A two-helix minibinder against ribosome-binding factor A

The starting design was a 94-residue minibinder that laid two helices against bacterial ribosome-binding factor A. Every structure and outcome here was computed by a prediction model, and none was measured.

Target sequence: MKTVSKERLQSLIQEKLALIIEKEMNDNALHRISITDVILSGDERTAKVYYDMYGDELAMEAVHIKLEKLKGYIRNKLGKTMKIRRLPDIIFERDTRMEMEEKIEKIIHGDDNGQQLDS

Starting design: MKNAEKKAKKALKKIIKSMMFIIAFFLDKLKKLEKRHAKAQARLEDIEDSGDDDKKEILKALIKEYERRIKRAKKNLKRDKKLFKKLLKELEEQ

The predicted pose of the binder on its target:
Amino acid sequence: MKTVSKERLQSLIQEKLALIIEKEMNDNALHRISITDVILSGDERTAKVYYDMYGDELAMEAVHIKLEKLKGYIRNKLGKTMKIRRLPDIIFERDTRMEMEEKIEKIIHGDDNGQQLDS
Amino acid sequence: MKNAEKKAKKALKKIIKSMMFIIAFFLDKLKKLEKRHAKAQARLEDIEDSGDDDKKEILKALIKEYERRIKRAKKNLKRDKKLFKKLLKELEEQ
């Protein structure tokens, strides 16, 4: 994997993680999530793995706890699947980017829902 | 172990139902993302004649980021739908 572009490496990691999570779907917490994005750090030593899910706060907490418990196992499986010498450290984060962007937009435009766009 | 088979089938049905919700959830997310992409494009067009080059550059970057995230969301949904179909076939075999 010496010459793969950052974007292709991010896409490959996402694909492999999705397969690993699929195999863990017997666990009630993990059958509610999907990997939405992978963002590598500039030095490619860490990978922020965005996931999202449906459910309430208890379900989200259960997923967080489970992902943290399984992080080492998931990283180990990822390393075996990708067969690369330098696997990035994995950081799981729920993908709240769209919700955060929406909140910022409402603050700037005062609850603009498209009908008040040119206020 | 008859109880184990019945328990496995029940677990599979639960996973399949969850996949229906996850697909619907992410379809809604994709729809919202596509709306934001269109809104950003319209905004960029509205300020095309302005001298605010910094705002234009910010909007162009935002549009590119939305396009990237839309592309990945579509790939992820395609994968989730394939998994859903696979699980349905497994249930039919039981």

On the binder's first helix, Phe21, Ile22, Phe25 and Phe26 covered the target around Ser34 and Tyr54, while Lys29 paired with the target's Asp52 and Glu99. The second helix offered arginines to the target's Glu7, Asp37 and Glu101. Each variant was built on, and compared with, the best design so far, which we call the reference.

The first variant, Arg72Ser with Asp80Tyr, was predicted to weaken binding. Arg72 had formed salt bridges with the target's Glu7 and Asp37, and Asp80 a hydrogen bond with its Ser34. The replacements only grazed the target, and the binder shifted. Either loss could have been responsible.

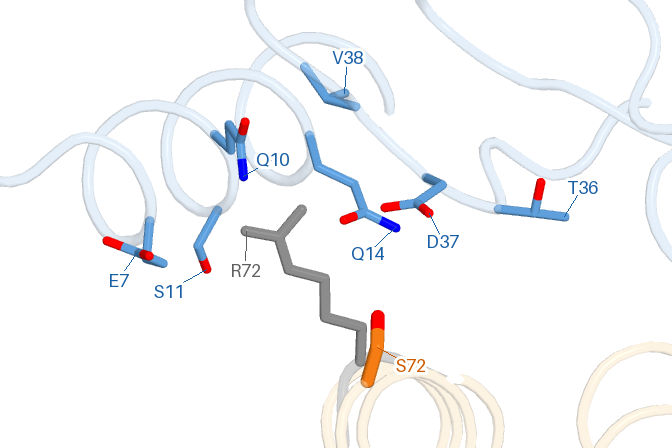
Arg72Ser near the target's Glu7 and Asp37, with the old side chain gray, the new one orange and target residues blue. The close-ups each come from a single predicted structure, whose polar contacts are dashed; the discussion ignores those that don't recur across predictions.

The model said Phe25Met with Asn76Tyr greatly weakened the interface. The methionine kept Phe25's contacts with the target's Met53 and Tyr54 but left Asp52 for residues 32 to 34, while the tyrosine reached Ser11, Gln14 and Glu15. The binder moved, and its Ser18 lost hydrogen bonds to the target's His31 and Tyr54, which the new contacts apparently could not repay.

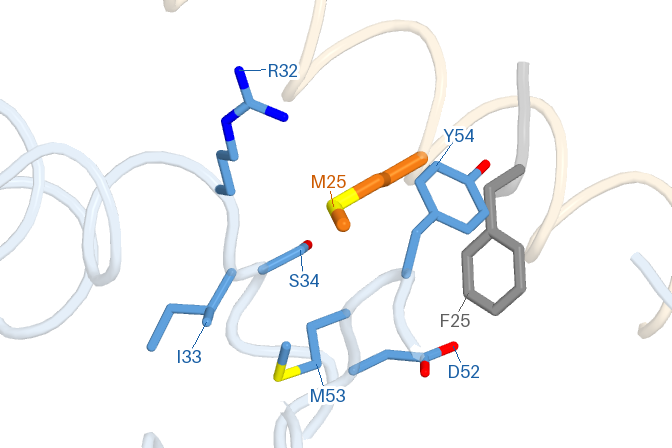
Phe25Met beside the target's Ser34, Asp52, Met53 and Tyr54.

Given Ala11Arg, the binder was predicted to bind no differently. The alanine had no steady contact, and the arginine's hydrogen bond to the backbone of the target's Asn26 seemed to add little.

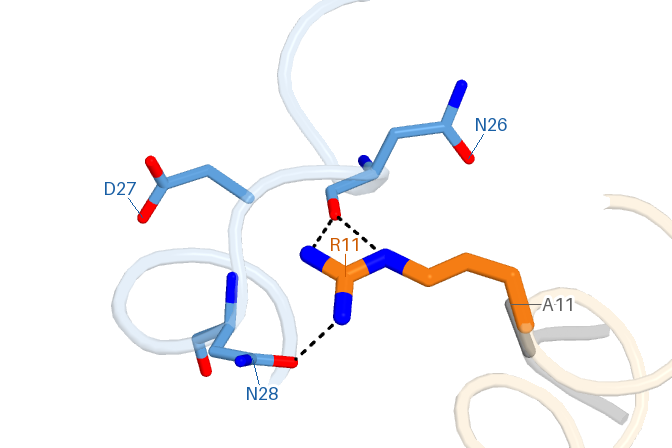
Ala11Arg near the target's Asn26, Asp27 and Asn28.

With Arg79Phe and Leu87Tyr, the binder was expected to bind more tightly. Arg79 had rested on the target's Ala18, and phenylalanine covered both Ala18 and Leu19, a nonpolar patch that plausibly suits a ring better than a charge. Tyr87 added a hydrogen bond to the target's Glu22, where leucine had made no lasting contact. Either might have supplied the gain, and both entered the reference.

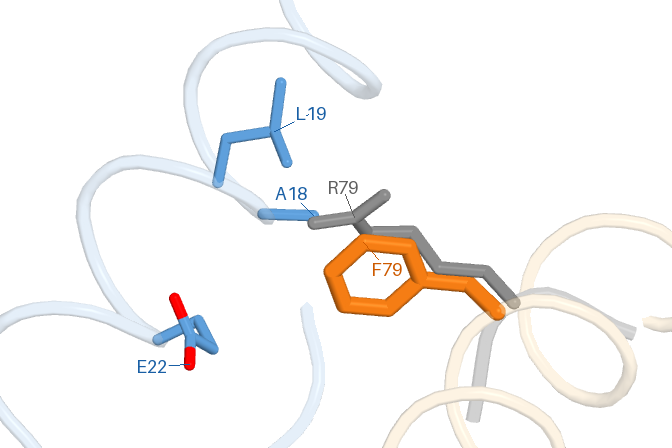
Arg79Phe beside the target's Ala18, Leu19 and Glu22.

Lys29Arg weakened predicted binding. Arginine formed the same salt bridges as lysine, to the target's Asp52 and Glu99, so the contacts did not explain the loss.

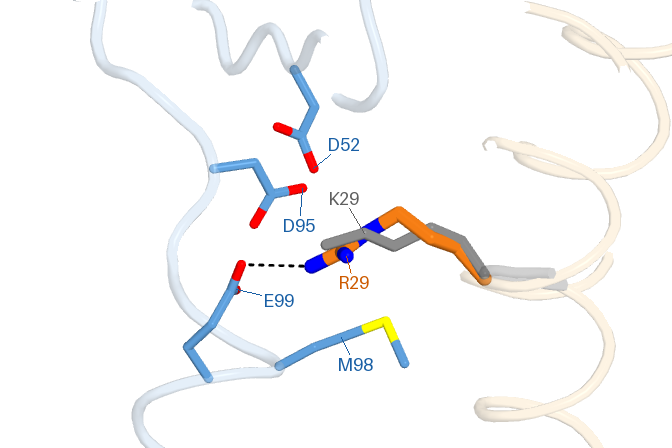
Lys29Arg near the target's Asp52 and Glu99.

According to the model, Ile15Lys with Lys29Glu weakened the interface severely. No reliable placement of the binder emerged. Glutamate would face the two target acids that Lys29 had paired with, making repulsion a likely cause. However, Ile15, which had lain against the target's Met25 and Asn26, also became charged and may have contributed.

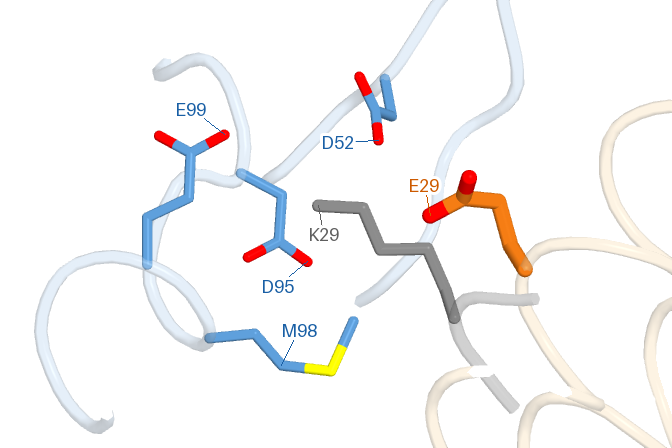
Lys29Glu with the target's Asp52 and Glu99.

A binder given Phe21Gln and Arg69Leu was predicted to bind far worse. Glutamine stayed against the target's Tyr54, as the ring had, and added a hydrogen bond to it. Leucine still touched the target's Arg97 and removed a clash of like charges, but gave up the salt bridge to Glu101. The binder's Arg36 also lost its hold on the target's Met98 and Glu101.

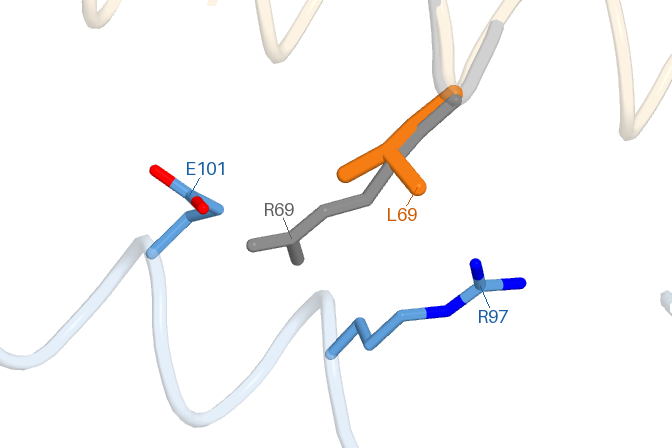
Arg69Leu near the target's Arg97 and Glu101, with the old binder laid onto the new pose.

With Phe21Ser and Phe26Tyr, binding was expected to be less tight. Serine offered the target's Tyr54 much less surface than a ring. Tyr26 hydrogen-bonded to the target's backbone at Arg32, Asp52 and Met53 but lost Phe26's contact with Thr36, and the binder shifted. Again, new hydrogen bonds did not rescue the variant.

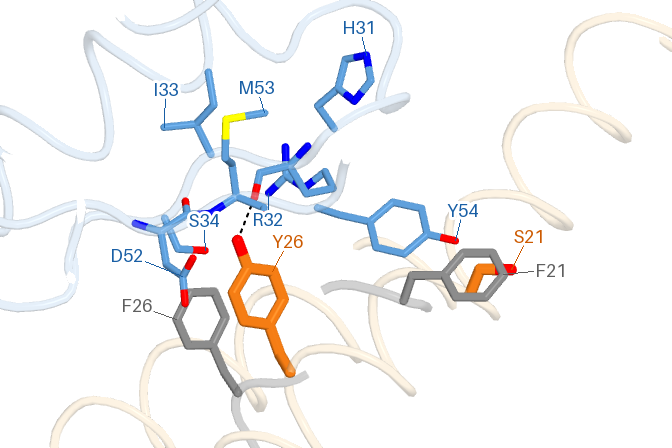
Phe26Tyr and Phe21Ser near the target's Arg32, Ser34, Asp52, Met53 and Tyr54.

Phe25Trp weakened binding in the prediction. Phenylalanine had lain across the target's Asp52, Met53 and Tyr54, whereas tryptophan kept only Tyr54. The larger ring probably fitted this surface less well.

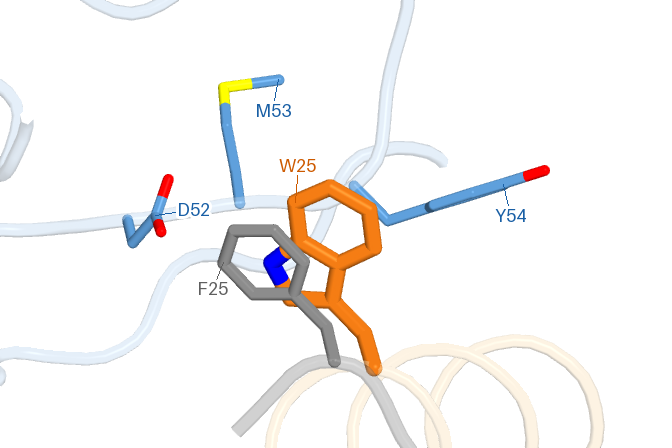
Phe25Trp beside the target's Asp52, Met53 and Tyr54.

The model said Phe21Gln with Arg69Trp weakened the interface. Gln21 again hydrogen-bonded to the target's Tyr54, and tryptophan touched its Arg97 without bridging to Glu101, in a shifted pose. The loss was smaller than with leucine, perhaps because the ring covered more of Arg97. Both variants carried Phe21Gln, so neither isolated the cost of losing Arg69.

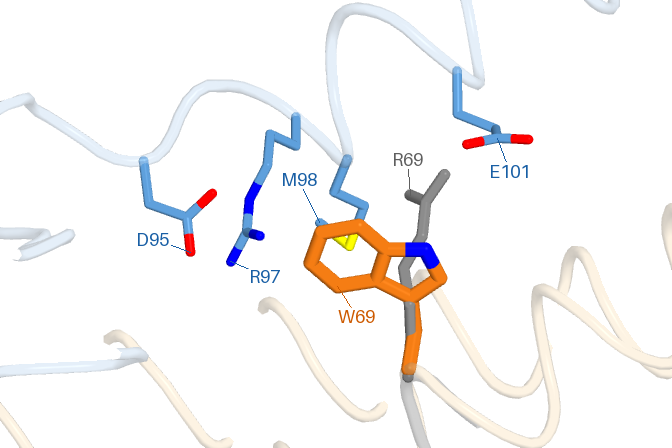
Arg69Trp near the target's Arg97 and Glu101, with the old binder laid onto the new pose.

Given Leu33Phe and Arg36Tyr, the binder was predicted to bind about as well. Phe33 kept leucine's contact with the target's Met98 and added Met100. Tyr36 traded arginine's salt bridges with the target's Glu101 and Glu102 for packing along Met100, Ile104, Glu105 and Ile108. The pose changed, and the trade seemed roughly even.

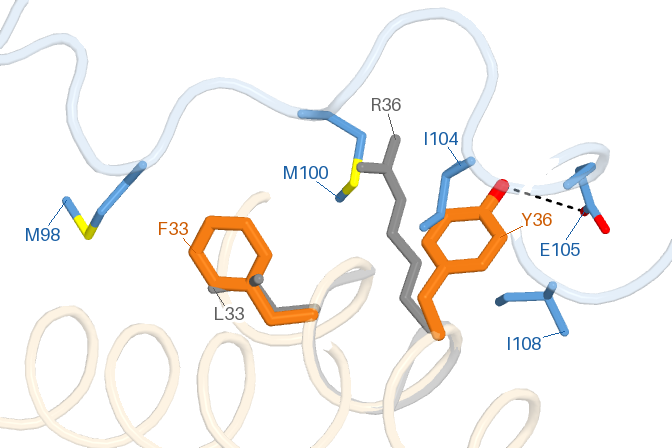
Arg36Tyr and Leu33Phe near the target's Met98, Met100, Ile104 and Ile108, with the old binder laid onto the new pose.

With Arg36Pro, the binder was expected to bind about as tightly, too. Proline lost those salt bridges and merely brushed the target's Asp118 as the binder resettled. Since proline also tends to disrupt helices, this was surprising, and it suggested that Arg36's contacts were dispensable.

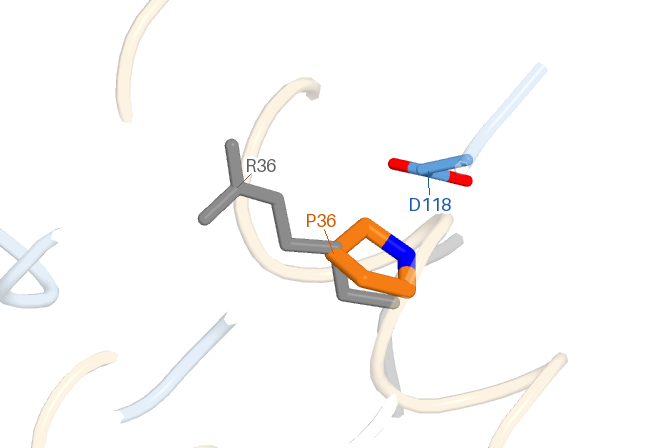
Arg36Pro near the target's Asp118, with the old binder laid onto the new pose.

Phe25Pro sharply weakened predicted binding. Proline retained only the contact with the target's Tyr54, the binder shifted, and neighboring Phe26 came off the target's Ser34 and Thr36. Losing the ring and straining the helix here probably both mattered.

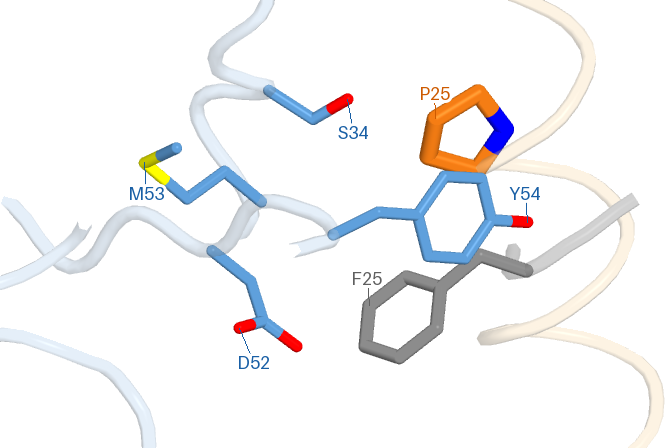
Phe25Pro near the target's Ser34, Asp52, Met53 and Tyr54.

The model said Lys14Tyr with Ile22Val left the interface about as strong. Position 14 moved its contact from the target's His31 to Leu30, and valine touched the target's Arg32 as isoleucine had. Neither swap appeared to offer anything substantial.

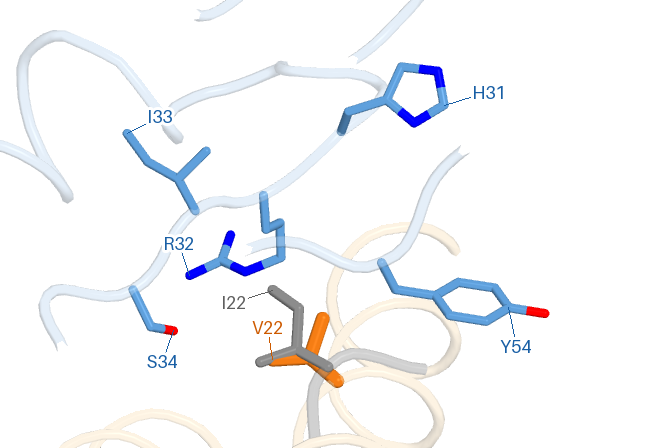
Ile22Val near the target's Arg32, Ile33 and Tyr54.

Given Asp52Glu in its own loop, the binder was predicted to bind better. Neither side chain had a steady target contact, so no direct interaction explained the gain. Elsewhere, the binder's Arg36, Lys39 and Arg43 gained contacts with the target's Glu105, His109 and Ile108, respectively, hinting at an indirect effect. The mutation joined the reference.

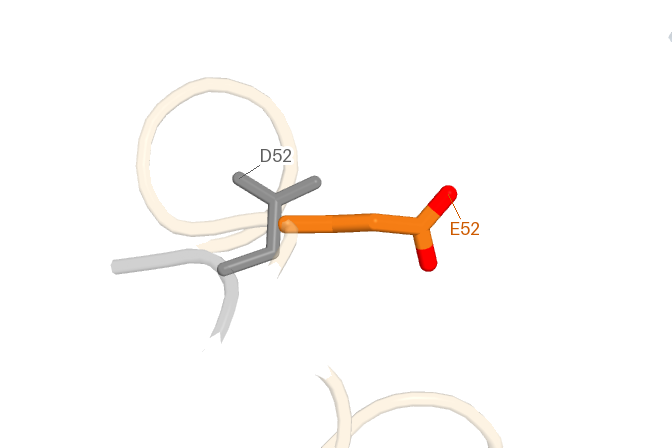
Asp52Glu, with the old binder laid onto the new pose and no target residue close enough to draw.

With Ile22Leu and Arg72Lys, the binder was expected to bind more tightly. Leucine kept the contact with the target's Tyr54 and exchanged Arg32 for the nonpolar Ile33. Lysine gave up arginine's links to the target's Glu7 and Val38, but kept the salt bridge to Asp37 and hydrogen-bonded to Gln14. Each preserved the chemistry while changing the shape, which may have refined the fit. Their shares could not be separated, and both were carried forward.

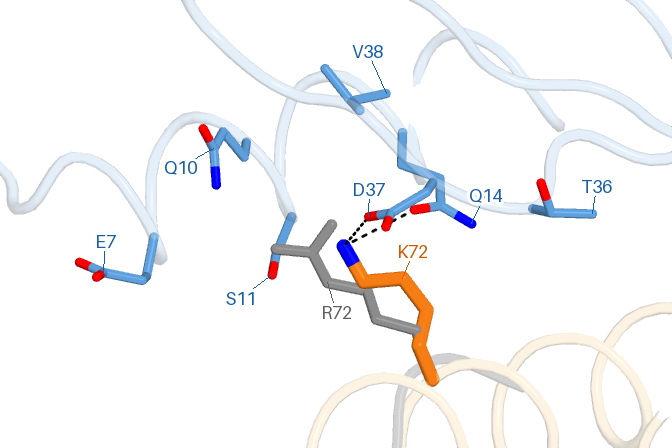
Arg72Lys near the target's Glu7, Gln14, Asp37 and Val38.

Glu65Gln was predicted to weaken binding. Glu65 had sat near the target's like-charged Asp37, so neutralizing it might have seemed helpful. But glutamine scarcely reached the target's Glu101, and the binder lost the salt bridges from Lys29 to the target's Glu99 and from Arg36 to its Glu101. The contacts did not show why.

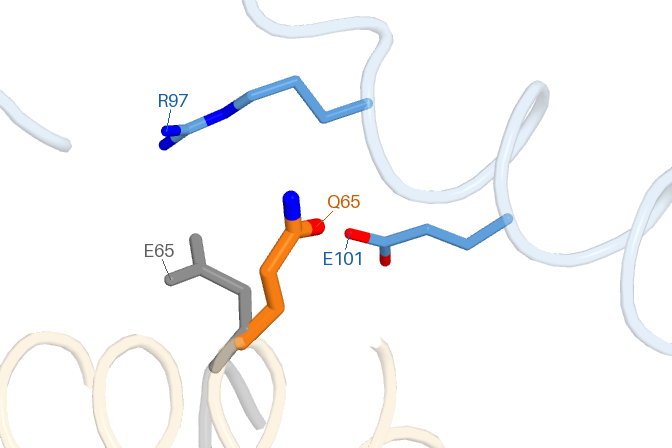
Glu65Gln near the target's Arg97 and Glu101.

The best design therefore carried Ile22Leu, Asp52Glu, Arg72Lys, Arg79Phe and Leu87Tyr. It had a confidently modelled interface and was predicted to bind far better than the start.

Final design: MKNAEKKAKKALKKIIKSMMFLIAFFLDKLKKLEKRHAKAQARLEDIEDSGEDDKKEILKALIKEYERRIKKAKKNLKFDKKLFKKYLKELEEQ

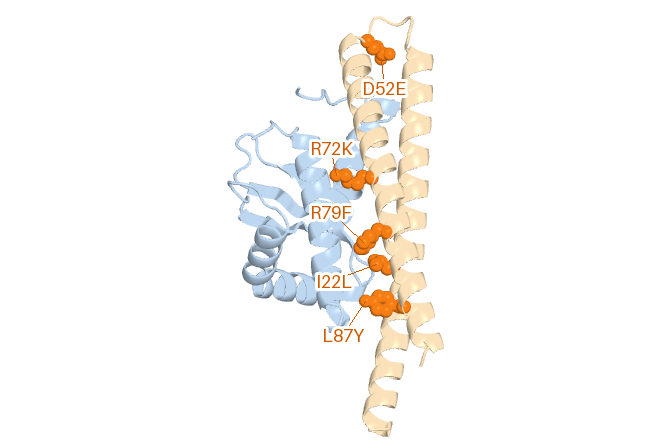
The final complex, with the target pale blue, the binder pale orange and side chains that differ from the start as orange spheres.

So what does this target want? The predictions favor a nonpolar face on the binder's first helix, with Phe21, Leu22, Phe25 and Phe26 covering the target around Ile33, Ser34 and Tyr54. The clearest preferences, each tested alone, were phenylalanine at 25 over tryptophan or proline, and lysine at 29 over arginine, facing the target's Asp52 and Glu99.

On the second helix, with evidence from paired mutations, they favor positive side chains at 69 and 72 for the target's Glu101 and Asp37, Asp80 for its Ser34, phenylalanine at 79 over its Ala18 and Leu19, and tyrosine at 87 for its Glu22. They also favor glutamate at binder positions 52 and 65, for less evident reasons, while 11, 14, 33 and 36 tolerated the changes tried. They count against an acid at 29, against trading the central rings for polar side chains, and against assuming that an extra hydrogen bond or one less like-charge pair will improve predicted binding.